The target is a cyanobacterial 1-acyl-sn-glycerol-3-phosphate acyltransferase, an enzyme of phospholipid synthesis. The modelled site spans helices rich in hydrophobic side chains and neighbouring loops that carry polar and charged ones.

Target sequence: MTHSPLAIDPSVIGPSRVSPWLIKLIYPLGTKFLHWYFGSINIHGQENLPRSGPVILAPTHRSRWDAILLSLAAGRGVTGRDLRFMVAVTEVQGLQGWFIRHLGGFPVDVKRPEISSLSYSVQLLQAGEMLVIFPEGGIFRDQQMVHPLKRGIGRIAMEVCKQDPSNPVQVIPVTIAYGDPYPHKGTTVEINFGRGIAAKDYDPSTIKASSQKLTHCLAQRMQSLYSPEEGHLCRAIAASGI

Starting minibinder, 76 residues: NDKKEESLQKLKDILRQFGEYLAVFIVGLILQTAASLERGPDSFEELMKKFFAIFDSDVAQFFSRFEEEYKNYLNN

Predicted structure:
Amino acid sequence: MTHSPLAIDPSVIGPSRVSPWLIKLIYPLGTKFLHWYFGSINIHGQENLPRSGPVILAPTHRSRWDAILLSLAAGRGVTGRDLRFMVAVTEVQGLQGWFIRHLGGFPVDVKRPEISSLSYSVQLLQAGEMLVIFPEGGIFRDQQMVHPLKRGIGRIAMEVCKQDPSNPVQVIPVTIAYGDPYPHKGTTVEINFGRGIAAKDYDPSTIKASSQKLTHCLAQRMQSLYSPEEGHLCRAIAASGI
Amino acid sequence: NDKKEESLQKLKDILRQFGEYLAVFIVGLILQTAASLERGPDSFEELMKKFFAIFDSDVAQFFSRFEEEYKNYLNN
């Protein structure tokens, strides 16, 4: 299990599995339950979701509900596509991890991000899948500020383009905000999808620099989504460290 | 006094996180039942045993966190 720092044991971390029959049965029941449980679920910018081709959804992470709500907002009922989640190994343990696996999630060991995890993500994107990566690296209960982004999401996007320069992969900034930091029955939900960032617009021959530029652009667009009408003000506040 | 209020807020936050967990657990039960109908190879009983073993572990972690913070509350 902990023998090589550069390898993940495939038997511990397996590929996600999405059952079309399970989705057909679960989708209408889950949708009705979510609308019953939350006071309102307000979703904006779904037109920015590509209906085909490789996508990386890059949402803020504010609750254990996030993966379920993203499946409602961007999954089969909206795009005709299933989501593939990239989550930390600690998050795939227990009930939440089981749930995410059956909705197309897959585990990754964030303490030891291995080449196999990067390679698997690249393979999914080369197959045209819709991948979800939470770039903040954990659940944060404050709603107003995008936390510093981990470098992995930019690296994955640029590695796809390095291996296939014509690959149309886009990184879609997403925000999820709750009316209460600890959602409960009656809590309001706001989900915003921003314009995609085409990874092919960055130079894959300078992968480290391009990953940093892409990640910086992503952070700015995510911050703007919290207050689209006041995007400049929100970014100014974030830059000042208030 | 301020440390006691901080501990009380942490206790409240742990309980709210547990409430969030329980709501997601109910959704997981629905999905587990649907998955057992889909898969066939694993018996329903075995799937439920695994499911509730995970639940027991998660609940124990929440209680451990609550107990630790409650001791902090009492000592301030």

All structures and binding changes described here are computational predictions, with no laboratory measurement behind them.

## Positions 13 and 21

What does D13F/Y21L do in the binder's first helix?

It ranks worse than the start, which remains the running best. Both substitutions make the helix more hydrophobic, but neither design can be placed reliably on the target, so contacts offer no explanation.

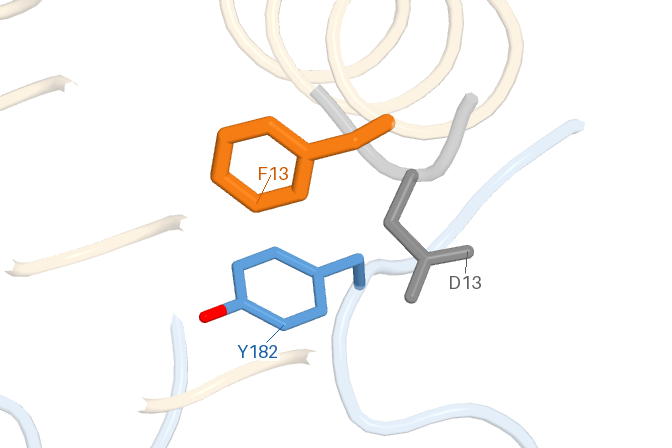
D13F near target Tyr182, with the old binder overlaid on the new pose, the old side chain gray, the new one orange and the target blue. These views use one predicted model apiece and draw its polar contacts as dashes; the text goes by what most predictions agree on, which may be fewer bonds.

## Position 17

Does adding a negative charge to the first helix with Q17E matter?

Yes, it ranks far better and becomes the running best. The binder now has a well-defined pose, in which its Glu17 lies against target Arg64 and Tyr182 and forms a salt bridge with the arginine. Glutamine and glutamate are similar in size, so charge probably makes the difference.

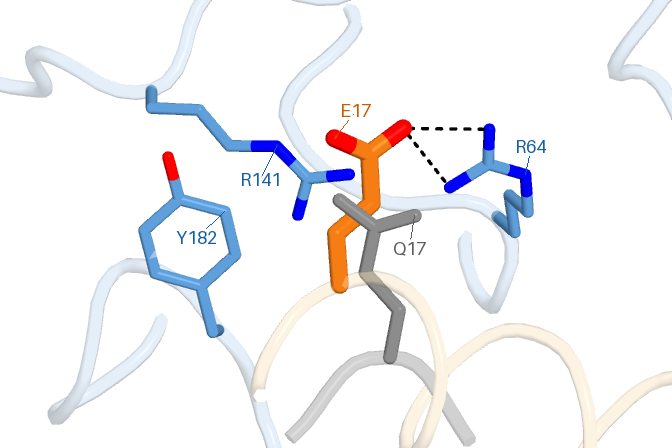
Q17E with target Arg64, Arg141 and Tyr182.

## Position 50

How does K50Y, in the second helix, fare?

It is predicted to be severely damaging and is dropped. Binder Lys50 has no consistent contact with the target, yet the tyrosine variant lacks a reliable pose. Direct contacts do not account for this.

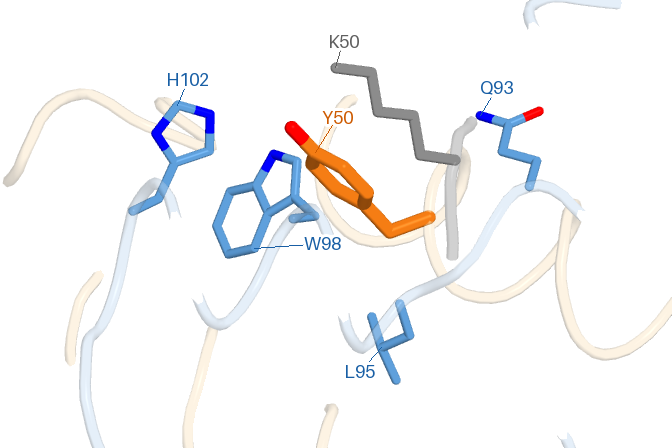
K50Y overlaid on the earlier pose, with target Gln93, Leu95, Trp98 and His102.

## Position 38

What follows from E38V, late in the first helix?

The variant ranks far worse, so glutamate stays. Binder Glu38 hydrogen-bonds to target Ser19 and rests against Trp21 and Leu22, whereas valine keeps only the latter two. Lost polarity may be responsible, and valine is also less suited to helices.

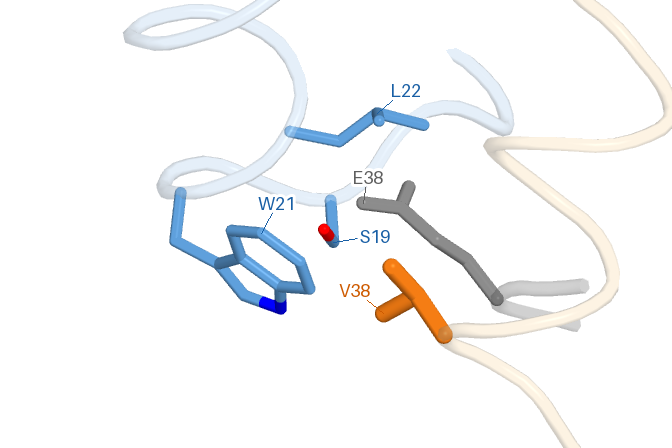
E38V with target Ser19, Trp21 and Leu22.

## Positions 24 and 54

What if V24Y/I54A enlarges one side chain and shrinks another?

The pair is predicted to be highly damaging and is not kept. In the running best, binder Val24 sits against target Arg64 and Trp65, and binder Ile54 against target Gly94. The variant has no dependable pose. Tyrosine might crowd the first helix's contacts, or alanine might leave a gap beneath the second.

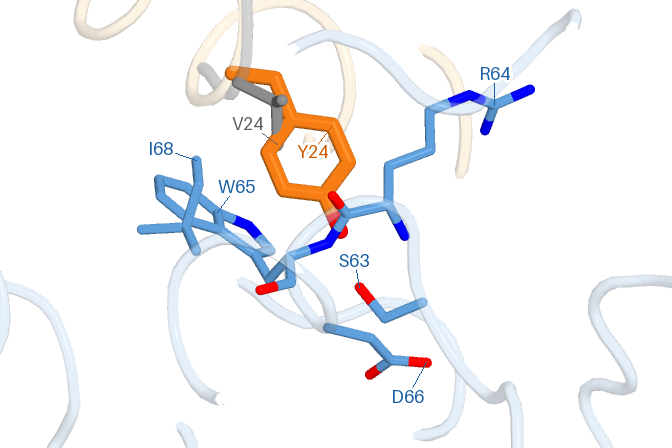
V24Y overlaid on the earlier pose, with target Ser63, Arg64, Trp65, Asp66 and Ile68.

## Positions 13 and 42

Where does D13L/D42P rank?

It ranks worse, leaving the running best unchanged. Binder Leu13 meets target Tyr182 as the aspartate does, and position 42, in the binder's loop, makes no lasting contact either way. The pose shifts, perhaps because proline constrains the loop, though the two effects cannot be separated.

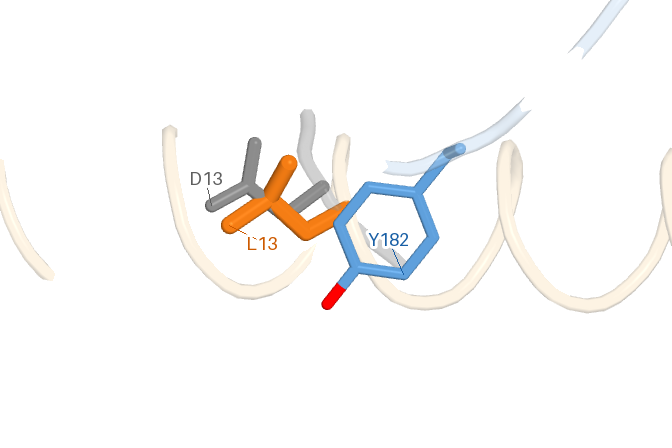
D13L beside target Tyr182.

## Position 17 again

How does an aromatic ring compare with the acid in E17Y?

Tyrosine ranks far worse, and Glu17 is retained. The variant gives up the salt bridge to target Arg64 and has no settled pose. Since neutral glutamine also leaves the pose uncertain, the negative charge appears to be what counts.

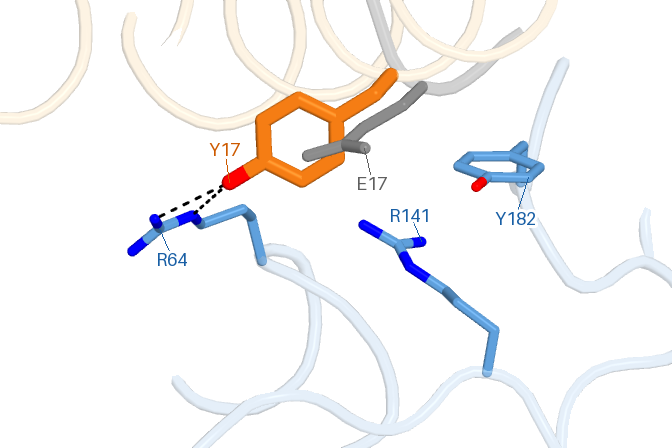
E17Y with target Arg64, Arg141 and Tyr182.

## Position 21

What happens when Y21I replaces a ring with a branched side chain?

The substitution is predicted to be strongly damaging and is discarded. Both side chains touch target Arg64, but with isoleucine the binder moves. A flat ring may support the arginine better, which would also fit the earlier variant containing Y21L.

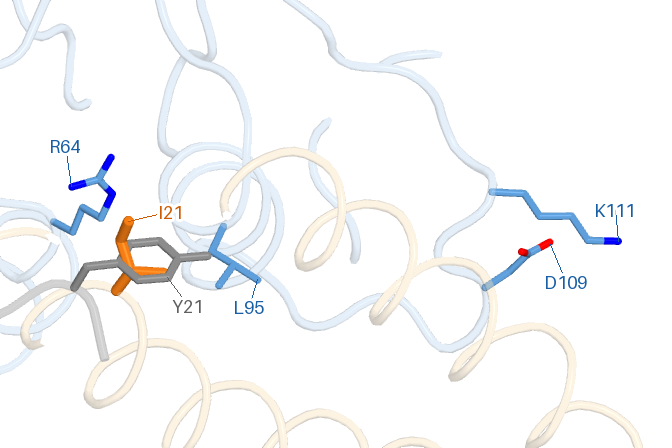
Y21I with target Arg64, Leu95, Asp109 and Lys111.

## Position 23

What comes of removing a methyl group with A23G?

This is predicted to be advantageous, and it joins Q17E in the running best. Binder Ala23 presses against target Trp65, while glycine only grazes Trp65 and Tyr37. One turn along, binder Val27 gains contact with target Ile68. Glycine usually destabilizes a helix, but here it may let the helix settle closer.

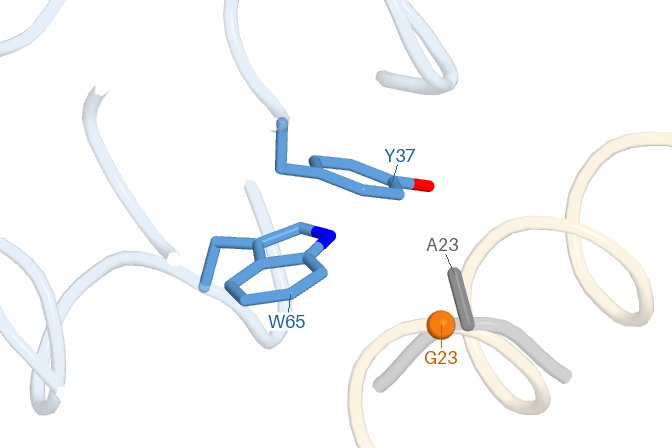
A23G with target Tyr37 and Trp65.

## Position 20

How does the design respond to E20F?

It ranks far worse, so Glu20 stays. This binder glutamate forms salt bridges with target Arg64 and Arg141, hydrogen-bonds to Ser63 and the Arg64 backbone, and touches Pro183. Phenylalanine can supply none of those polar bonds, which likely explains why the variant cannot be placed with confidence.

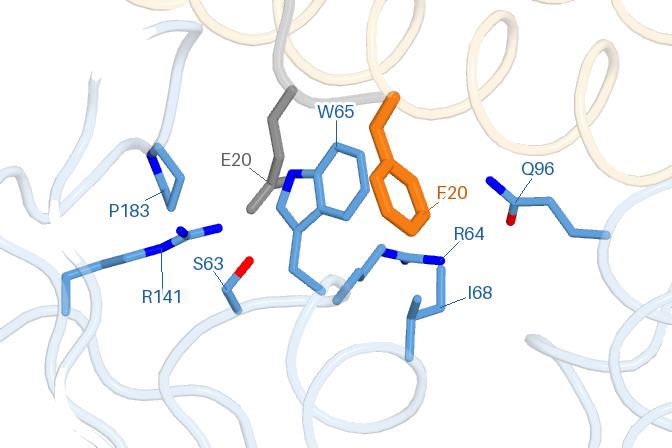
E20F among target residues including Ser63, Arg64, Arg141 and Pro183.

## Position 38 again

What is the effect of E38F?

It is predicted to be very damaging and is set aside. Binder Glu38 now only brushes target Ser19, Trp21 and Leu22. Phenylalanine leans on Ser19, and binder Val27 loses target Ile68. With two hydrophobic replacements faring badly, polarity here may matter more than any particular hydrogen bond.

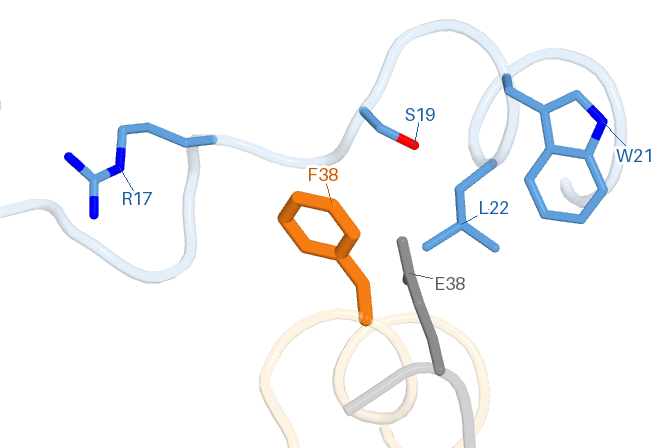
E38F with target Arg17, Ser19, Trp21 and Leu22.

## Positions 16 and 25

How does R16M/F25L compare with the running best?

It ranks worse and is not carried forward. Binder Met16 keeps the contact with target Tyr182 but loses arginine's salt bridge to Asp180, while binder position 25 still meets target Leu95. Elsewhere, contacts with target Leu95, Trp98 and His102 are reshuffled, and binder Gln32 loses its hydrogen bond to Trp98. The missing salt bridge is a plausible cause, though it is not isolated.

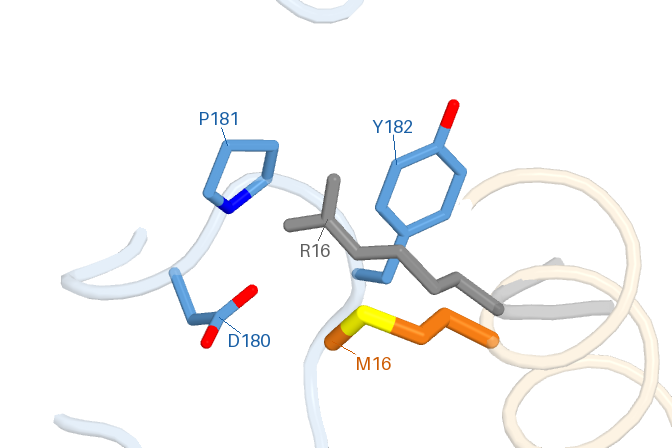
R16M with target Asp180, Pro181 and Tyr182.

## Positions 35 and 51

What if A35S/F51E makes both helices more polar?

The combination is predicted to be damaging, and neither substitution is kept. Binder position 35 remains barely in contact. Binder Phe51 lies against target Leu95 and Trp98, whereas glutamate hydrogen-bonds to His102 instead. The pose shifts, with binder Val24 and Phe25 losing target Leu95 and binder Leu31 losing target Ile26. The new bond seems not to repay the lost hydrophobic packing.

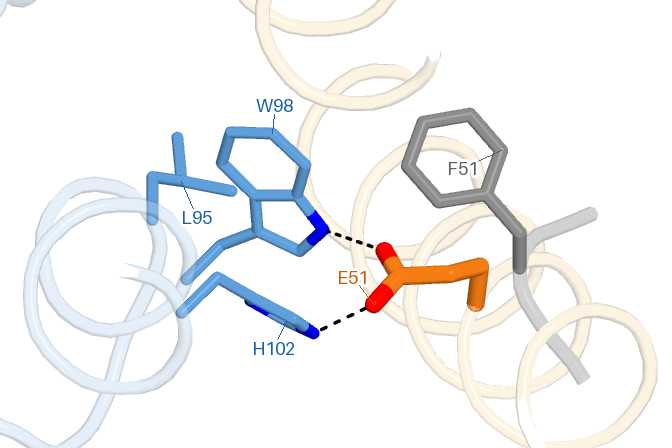
F51E with target Leu95, Trp98 and His102.

## Positions 16 and 51

What about R16K/F51M, which conserves charge and hydrophobicity?

This variant ranks worse, and the running best stands. Binder Lys16 touches target Tyr182 without bridging to Asp180, and binder Met51 keeps target Trp98 but not Leu95. Binder Val24, Val27 and Leu31 also lose contacts. Side-chain shape may therefore matter at one or both positions.

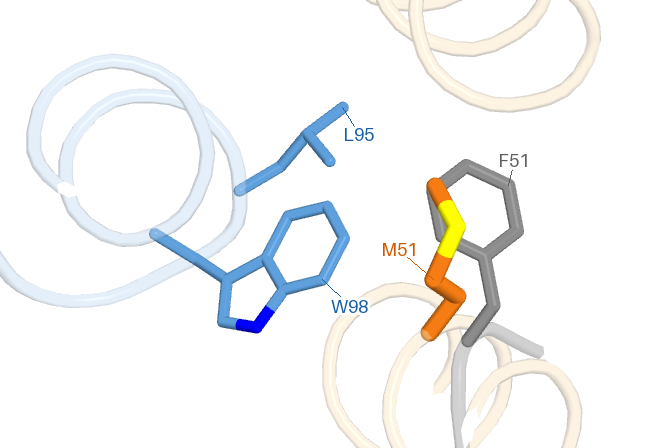
F51M with target Leu95 and Trp98.

## Positions 27 and 35

What does extra hydrophobic bulk from V27L/A35I do?

The pair ranks better and is carried into the running best. Binder Leu27 keeps valine's partners, target Phe33, Trp65, Ile68 and Phe99. Where binder Ala35 scarcely reaches target Leu22, isoleucine fits against Ile26 and Trp98. Binder Ile30 and Leu31 also gain target Phe33 and Leu29, respectively. Fuller coverage of this nonpolar surface probably helps, but neither substitution can be credited alone.

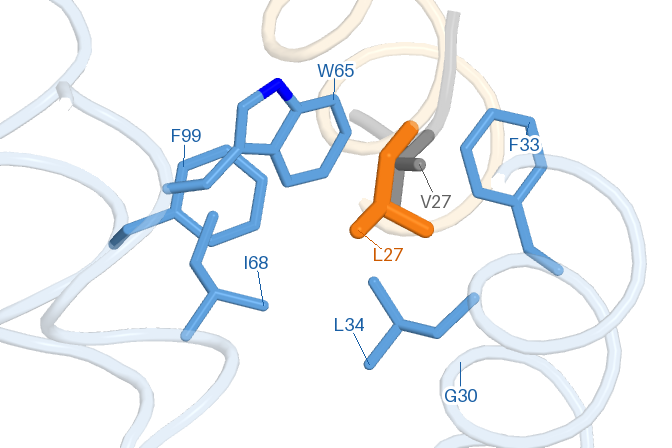
V27L among target residues including Phe33, Trp65, Ile68 and Phe99.

## Position 47

Does L47Y in the second helix change the ranking?

It is predicted to be tolerated, ranking about the same, and the running best keeps leucine. Neither side chain holds a stable contact with the target. Binder Ala34 picks up target Leu25 without evident benefit.

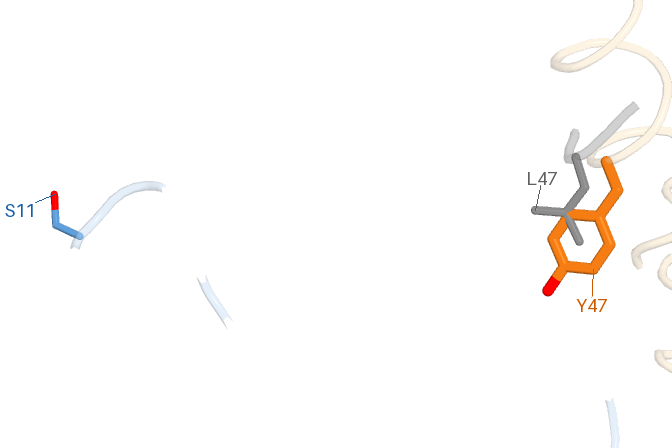
L47Y with target Ser11.

## The resulting design

Which design ranks best overall?

It is Q17E/A23G/V27L/A35I, which ranks far better than the start and has a confidently predicted interface.

Its sequence: NDKKEESLQKLKDILREFGEYLGVFILGLILQTAISLERGPDSFEELMKKFFAIFDSDVAQFFSRFEEEYKNYLNN

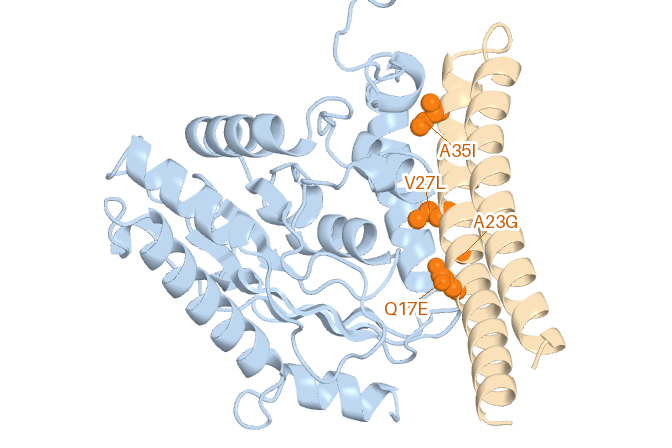
The whole final complex, with the target pale blue, the binder pale orange and side chains that differ from the start as orange spheres.

What does this target want from a binder?

The predictions favor a first helix with a charged stretch followed by a hydrophobic one. Binder Glu17 and Glu20 pair with target Arg64, and Glu20 also reaches Arg141. Nearby, the binder does best with tyrosine at 21 and glycine at 23. Binder Arg16 opposite target Asp180 also appears useful, though that evidence comes from paired substitutions.

Against the target's nonpolar helices, the favored binder residues are Val24, Leu27 and Ile35, supported by Phe51 and Ile54 from the second helix, again judging from pairs. The predictions argue against replacing the acids at 17 and 20 with neutral residues, making position 38 hydrophobic, or trading nonpolar packing for polar contacts. They also disfavor tyrosine in place of binder Lys50, so a position without steady target contact is not necessarily free to change.